# Substitutions in a minibinder against a DUF2147 domain-containing protein

The target was a DUF2147 domain-containing protein.

Target sequence: MIRPLALAALAMSTLAAPAMAQSTDPTGLWQTPTNGGQVRIARCGQALCGTLVTSNNIRSNPGLLDENNSNRALRTRTIRNVQLLSGFTGGPTEWRGGQVYNPEDGRTYRGTITLTNPNTLNLRGCVVAPLCRNQTWTRVR

Starting binder: MSEYDEEERRFREQLEKYLSAAVENGDITEEEAREHFARIMKWFEKGLAYLTDDGEIKFGANAPFNF

This is the structural model for those sequences.
């Protein structure tokens, strides 16, 4: 009686560790700290752009118009889905040289986006340096 | 006269310094500086801009933007 010894082959599973990469992807849906705002950030060519998806004001009046815009042709568009952010270039965690549109006064300000962690970014908007404000946005998805 | 008037004077003086420097550096024009001055002074009047003890101008909610 000869029983062959079953050699248990040790399967060397290369355990691919989950990618512990910190996200350097600023795209997605972001919650603003006030006014119930949500902004979708996307790539527009090599730059970042952002659109206002909703806010307390939009939910109260979905027909709210961009009536303060300096371009008369744009005054009849709704504020919903207006482009608030454009021209942010750089990375992997800081995008500079951008524009922040303020529908309230119809003016555009200089901006910088910094991704401080995968779920938090800072938006810095300036009238002219150093006359600036910062907002912290949190990722929705 | 009042504490507000003295606070407004200090804010105005510091704002003028920042905007004058920006014009001298070529960052903005004289016309742009006048527009910024008027806008930022309105924010100060509404309590949306203030001067720190270190002489830094800071902005509160809704200025320059609120989404």
């Amino acid at each position: 009686m000869i029983r062959p010894l079953a050699l248990a082959a040790l399967a060397m599973s290369t355990l691919a560790a989950p990618a512990m990469a910190q996200s350097t992807d600023p795209t997605g849906l972001w919650q603003t700290p006030t006014n119930g705002g949500q902004v979708r950030i996307a790539r527009c060519g090599q730059a970042l752009c952002g659109t206002l998806v909703t806010s307390n004001n939009i939910r109260s009046n979905p027909g709210l118009l961009d009536e303060n815009n300096s371009n008369r042709a744009l005054r009849t568009r709704t504020i919903r889905n207006v482009q608030l952010l454009s021209g942010f270039t750089g990375g992997p965690t800081e995008w500079r040289g951008g524009q922040v549109y303020n529908p309230e006064d119809g003016r555009t300000y200089r901006g910088t986006i910094t991704l401080t962690n995968p779920n938090t970014l800072n938006l810095r908007g300036c009238v002219v340096a150093p006359l600036c404000r910062n907002q912290t946005w949190t990722r929705v998805r | 006269m009042s504490e507000y008037d003295e606070e407004e004077r200090r804010f105005r003086e510091q704002l003028e310094k920042y905007l004058s420097a920006a014009v001298e550096n070529g960052d903005i024009t004289e016309e742009e500086a006048r527009e910024h001055f008027a806008r930022i002074m309105k924010w100060f009047e509404k309590g949306l801009a203030y001067l720190t003890d270190d002489g830094e101008i800071k902005f509160g909610a809704n200025a320059p933007f609120n989404f």

Every structure and binding outcome here came from computation, not from experimental measurement.

## 1. Positions 18, 22, 35 and 36

The first mutant combined Tyr18 to Leu, Ala22 to Lys, Glu35 to Leu and His36 to Tyr. Predicted binding was essentially unchanged, and the starting design remained the incumbent.

Leu18 lay against target Pro130 and Leu131, as the tyrosine had. Leu35 gave up a salt bridge to target Arg107, while Lys22 gained a hydrogen bond to the backbone of target Ala129, and Tyr36 reached target Val128 as well as Val127. These gains and losses may have cancelled.

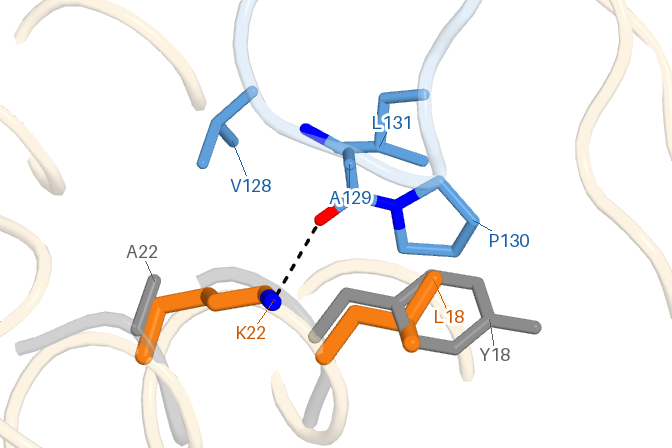
Tyr18 to Leu and Ala22 to Lys beside target Val128 through Leu131, with old side chains gray, new ones orange and target residues blue. Here and below, any dashes link polar atoms that lie close in one sampled model; a bond that most other predictions lack is treated as absent in the text.

## 2. Position 61

Ala61 to Ser scored below the incumbent. This loop position had only grazed target Arg133 and now formed a backbone hydrogen bond with it, while binder Phe67 switched its backbone hydrogen bond from target Thr32 to Asn35. Neither change clearly explained the decline.

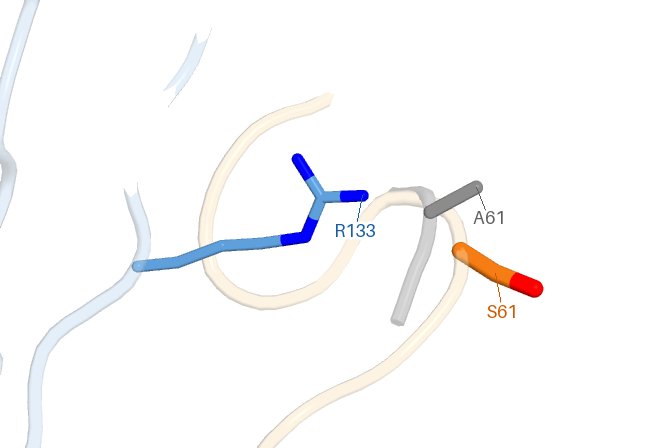
Ala61 to Ser beside target Arg133.

## 3. Positions 3, 35, 63 and 65

With Glu3 to Ser, Glu35 to Asp, Ala63 to Arg and Phe65 to Tyr, predicted affinity rose, and this mutant became the incumbent.

In the C-terminal loop, Tyr65 kept the ring's packing against target Asn102, Leu123, Gly125 and Gln135, and added hydrogen bonds to the target backbone at Leu123, Gly125 and Arg133. A hydroxyl plausibly suited a site lined with backbone polar groups, although no substitution was isolated here. Asp35 preserved the salt bridge to target Arg107, Arg63 only brushed target Arg133, and Ser3 made no lasting contact.

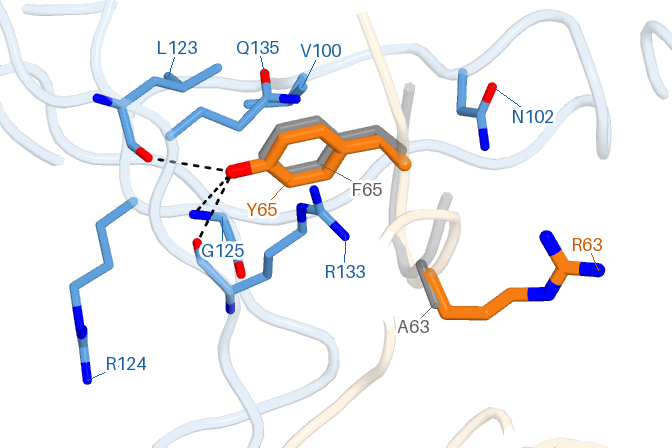
Phe65 to Tyr and Ala63 to Arg, with target Asn102, Leu123, Gly125, Arg133 and Gln135.

## 4. Positions 39, 50 and 62

Arg39 to Met, Tyr50 to Trp and Asn62 to Lys together made predicted binding much weaker.

On helix 2, Met39 removed a positive charge near target Arg107 and exchanged a hydrogen bond to target Tyr109 for packing against Val127. Position 50 stayed off the interface, and Lys62 lost a glancing contact with target Arg133. Nearby, binder Pro64 lost its packing against target Arg133, and binder Tyr65 lost packing against target Leu123 and a hydrogen bond to Gly125. A loosened loop may have been the cost.

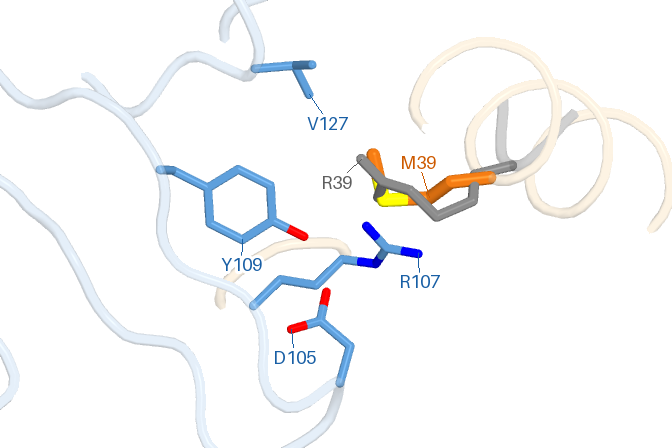
Arg39 to Met among target Asp105, Arg107, Tyr109 and Val127.

## 5. Position 35

On reverting Asp35 to Glu, predicted affinity fell sharply. Both acids formed the salt bridge from helix 2 to target Arg107, but hydrogen bonds from binder Tyr65 to target Gly125 and from binder Phe67 to target Thr34 disappeared. In this background, the shorter acid may have allowed the binder to seat better.

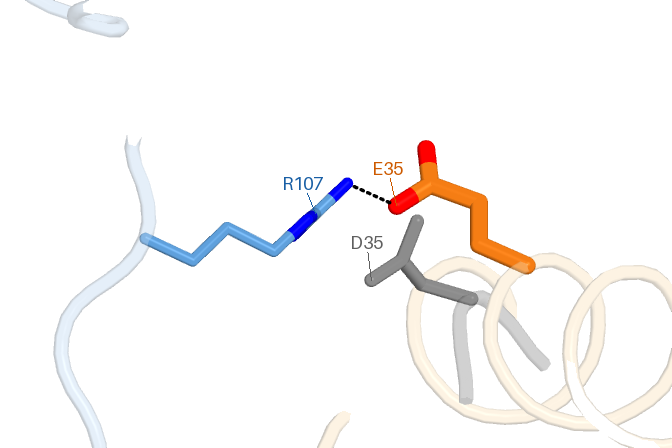
Asp35 to Glu beside target Arg107.

## 6. Position 61

Ala61 to Ser, now tried in the Tyr65-containing incumbent, scored far below it. Ala61 already made a backbone hydrogen bond to target Arg133 here. The mutant could not be placed reliably on the target, leaving no contacts to explain the drop.

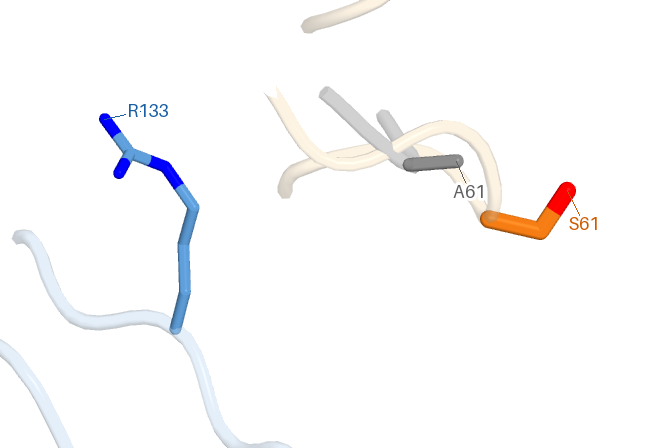
Ala61 to Ser near target Arg133.

## 7. Positions 39, 50 and 61

Combining Arg39 to Met, Tyr50 to Trp and Ala61 to Ser improved predicted binding, and all three were carried forward.

Met39 again replaced a like-charge encounter with uncharged packing against target Arg107 and Val127. Trp50, on strand 1, made no steady contact. Ser61 kept the backbone hydrogen bond to target Arg133, and binder Asn62 gained a hydrogen bond to target Glu104.

Ser61 alone had scored poorly, as had Met39 and Trp50 alongside Lys62. The benefit therefore seemed to depend on the combination, perhaps including the retained Asn62.

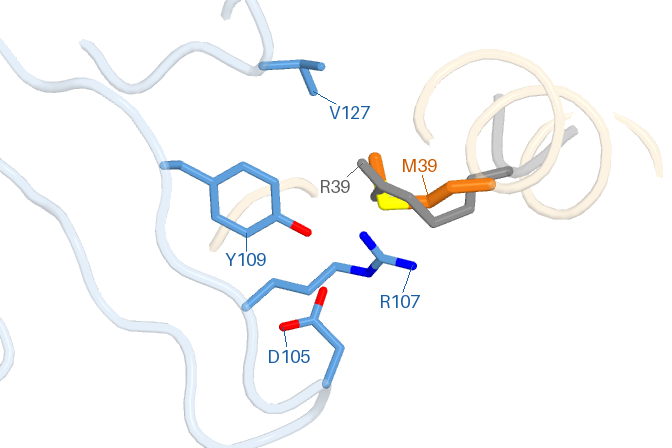
Arg39 to Met with target Asp105, Arg107, Tyr109 and Val127.

## 8. Positions 39, 43 and 64

A mutant with Met39 to Arg, Trp43 to Phe and Pro64 to Val was far less likely to bind, by the model.

No dependable pose emerged. The substitutions restored a positive charge near target Arg107, shrank the ring that had covered target Tyr109 and Val127, and removed a proline that probably stiffened the loop. Any of these could have contributed.

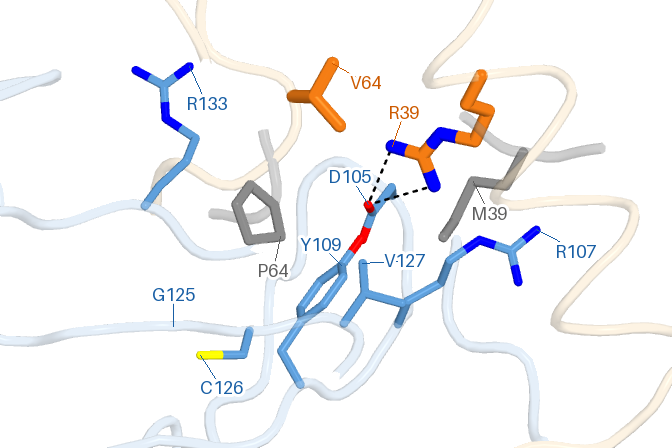
Met39 to Arg and Pro64 to Val, with target Arg107, Tyr109, Val127 and Arg133.

## 9. Position 57

Ile57 to Leu greatly reduced predicted binding. Both isomers touched target Leu131 from strand 2. The binder regained hydrogen bonds to target Gly125 and Thr34 and lost the one to Glu104, so the contacts gave no clear explanation. Isoleucine's β-branched shape generally suits strands and may have mattered here.

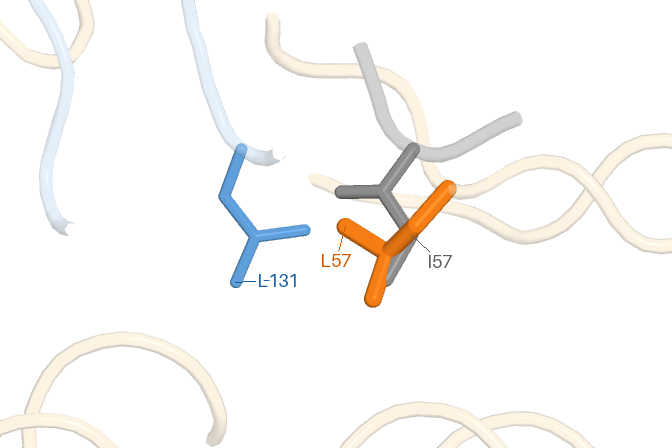
Ile57 to Leu beside target Leu131.

## 10. Positions 15, 36 and 64

Leu15 to Ile, His36 to Asn and Pro64 to Val scored far below the incumbent, with no trustworthy placement on the target.

Leu15 had rested against target Leu131, His36 against target Val127, and Pro64 against target Tyr109 and Arg133. Val64 was shared with mutant 8, which cast suspicion on it without isolating it.

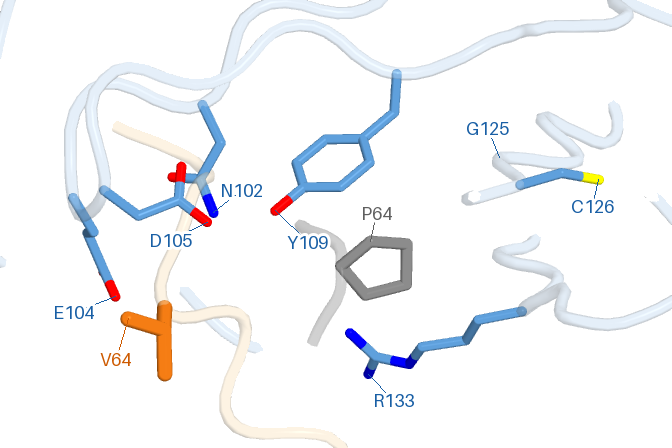
Pro64 to Val near target Asn102, Tyr109 and Arg133, with the mutant overlaid on the earlier design's pose.

## 11. Positions 35, 39, 64 and 65

After Asp35 to Gln, Met39 to Lys, Pro64 to Ile and Tyr65 to Thr, predicted binding was weaker.

Gln35 lost the salt bridge to target Arg107, and Lys39 put a positive charge beside that arginine. Thr65 still hydrogen-bonded to target Arg133 but lacked the ring's packing against target Val100, Leu123, Gly125 and Gln135. Ile64 touched more of the target than proline had, adding Gly125, Val127 and Cys132, which apparently did not compensate.

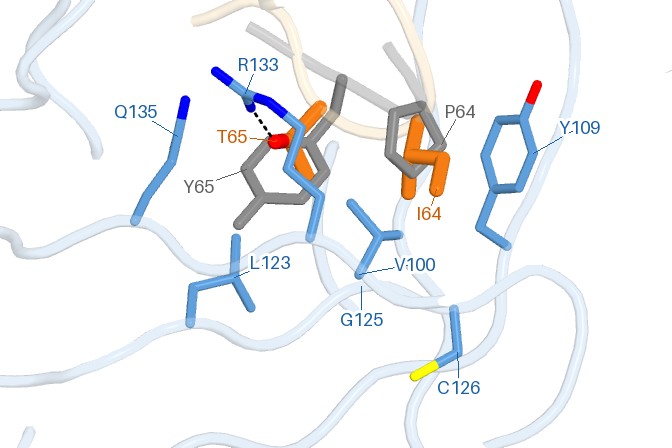
Tyr65 to Thr and Pro64 to Ile, with target Val100, Tyr109, Leu123, Gly125 and Arg133.

## 12. Positions 15, 65 and 66

With Leu15 to Phe, Tyr65 to Val and Asn66 to Thr, predicted affinity fell steeply.

The pose was too uncertain to interpret. Valine could supply neither tyrosine's broad ring nor its hydroxyl, a plausible liability. The mutant also replaced the leucine that had met target Leu131 and the asparagine that had hydrogen-bonded to target Thr34.

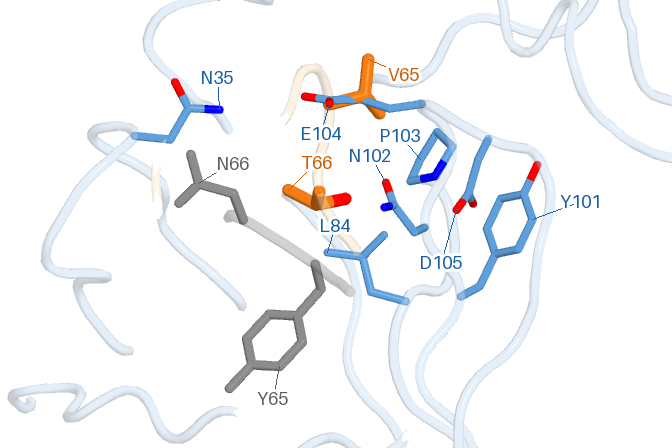
Tyr65 to Val and Asn66 to Thr near target Asn35, Leu84 and Tyr101 through Asp105, with the mutant overlaid on the earlier design's pose.

## 13. Positions 19, 59 and 61

Leu19 to Arg, Phe59 to Ala and Ser61 to Asn left the binder much less likely to bind, by the model.

Leu19 and Phe59 had both covered target Leu131, and Phe59 had also met target Cys132. Their replacements kept none of this packing, and binder Tyr18 also came away from that leucine. Asn61 retained the backbone hydrogen bond to target Arg133, so lost hydrophobic burial seemed the likelier cause.

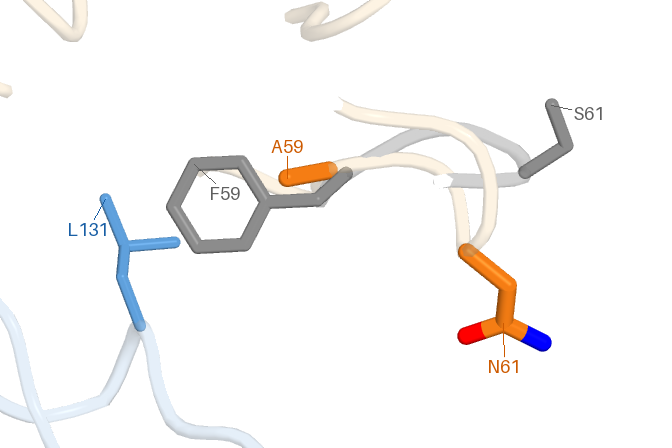
Phe59 to Ala and Ser61 to Asn with target Leu131, the old binder superimposed on the new pose.

## 14. Positions 28, 60 and 64

The loop substitutions Ile28 to Asp, Gly60 to Trp and Pro64 to Asp severely reduced predicted binding.

Asp28 only skimmed target Val128, where isoleucine had packed, and Trp60 found no stable partner. Asp64 gained a salt bridge to target Arg133 but lost proline's packing and the backbone hydrogen bond to target Asn102. The bridge from binder Asp35 to target Arg107 also broke. The new charge pair appeared a poor exchange for these losses.

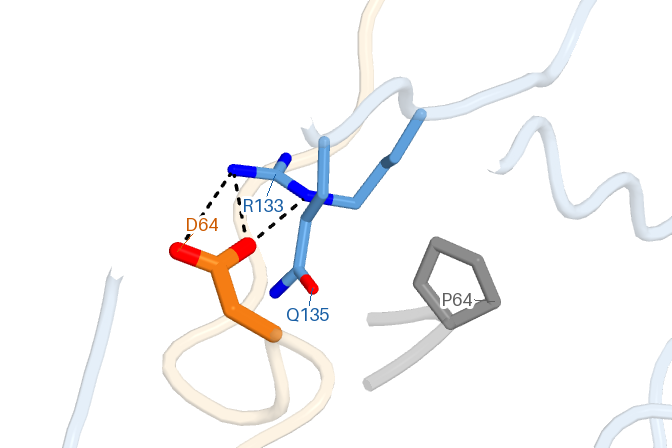
Pro64 to Asp near target Arg133 and Gln135, the old binder superimposed on the new pose.

## 15. Positions 27, 59 and 61

Asp27 to Ala, Phe59 to Trp and Ser61 to Ala scored far below the incumbent, and the model settled on no reliable complex.

Tryptophan may have been too bulky for the site Phe59 occupied against target Leu131 and Cys132. Removing Ser61 could also have undone the combination adopted in mutant 7.

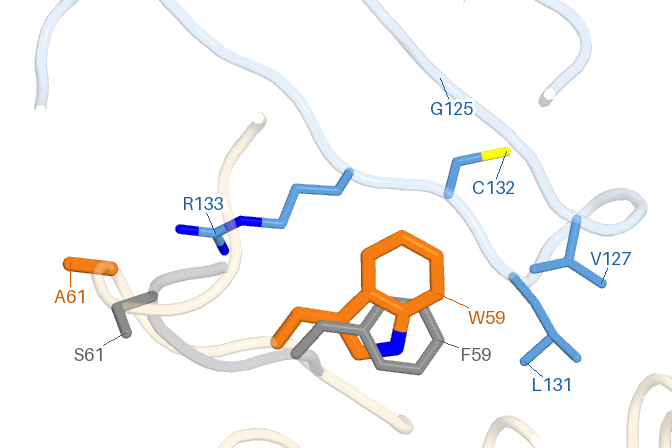
Phe59 to Trp and Ser61 to Ala, with target Val127, Leu131, Cys132 and Arg133.

## 16. Position 27

Asp27 to Ala alone made predicted binding stronger, and the mutant became the incumbent.

This loop residue hydrogen-bonded to target Arg110 through its backbone both before and after, so the bond did not need the carboxylate. The contacts did not explain the gain, but the result suggested that the drop in mutant 15 involved position 59, position 61 or both.

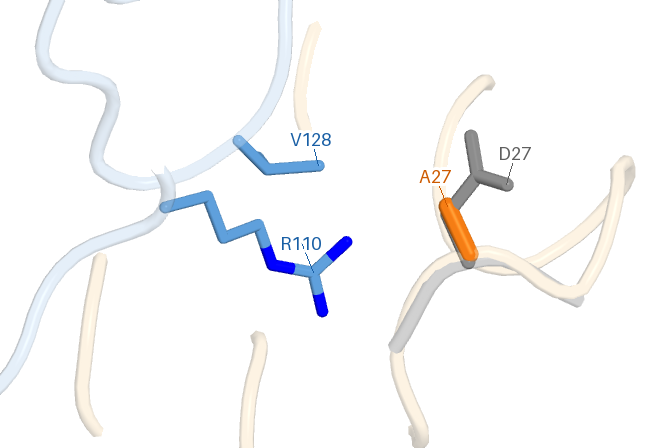
Asp27 to Ala near target Arg110 and Val128.

## 17. Positions 18, 34 and 62

With Tyr18 to Ile, Arg34 to Glu and Asn62 to Lys, predicted affinity fell far below the incumbent's.

Ile18 kept the packing against target Pro130 and Leu131, position 34 stayed off the interface, and Lys62 made only marginal contacts. The binder's last three residues, however, lost hydrogen bonds to target Gln135 and Thr32. As in mutant 4, Lys62 accompanied a disturbed C-terminal loop, though it was never tested alone.

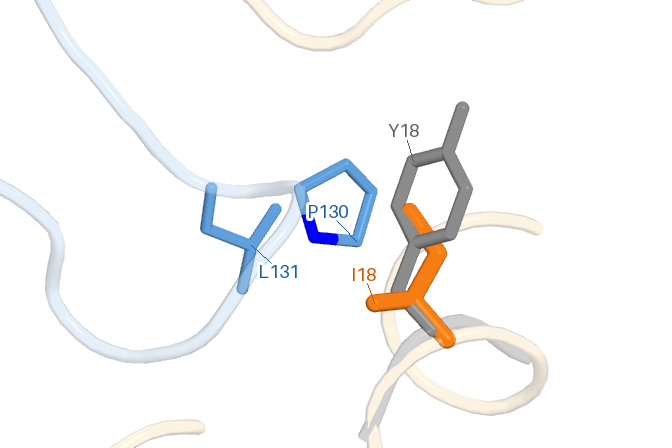
Tyr18 to Ile beside target Pro130 and Leu131.

## The final design

Mutant 16 was the best overall, with predicted binding far stronger than that of the starting design. It carried Glu3 to Ser, Asp27 to Ala, Glu35 to Asp, Arg39 to Met, Tyr50 to Trp, Ala61 to Ser, Ala63 to Arg and Phe65 to Tyr.

Final binder: MSSYDEEERRFREQLEKYLSAAVENGAITEEEARDHFAMIMKWFEKGLAWLTDDGEIKFGSNRPYNF

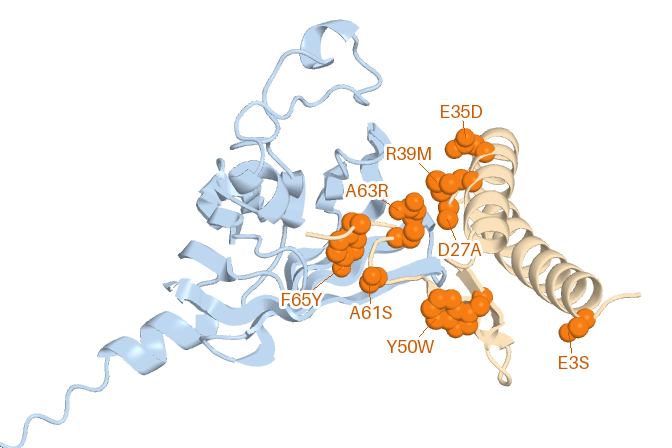
The final complex, with the target pale blue, the binder pale orange and side chains that differ from the start as orange spheres.

## What the predictions favored

The predictions favored hydrophobic cover over the target stretch from Val127 through Cys132. Binder Leu15, Tyr18, Leu19, Ile57 and Phe59 surrounded target Leu131. Binder Ala22 and Ile28 met target Val128, and binder His36, Met39, Ile40 and Trp43 met target Val127. Shape appeared to matter, since Ile was strongly preferred to Leu at 57, and mutants that included a smaller or larger residue at 59 scored poorly.

Beside target Arg107, the preferred arrangement was a short acid at binder position 35 and an uncharged Met at 39, the latter favored only together with Trp50 and Ser61. At position 27, which met target Arg110 through its backbone, Ala was preferred to Asp.

In the C-terminal loop, the model favored Pro64 against target Tyr109 and Arg133, and Tyr65 for both packing and hydrogen bonds to the target backbone. Polar Asn66 bonded to target Thr34 and Gln135, while aromatic Phe67, never varied, lay against target Leu84, Val100, Leu123 and Trp137.

On the less certain evidence of combined substitutions, the predictions argued against charges at hydrophobic binder positions 19 and 28, a positive charge at 39, Lys at 62, replacement of Pro64, and small side chains at 65.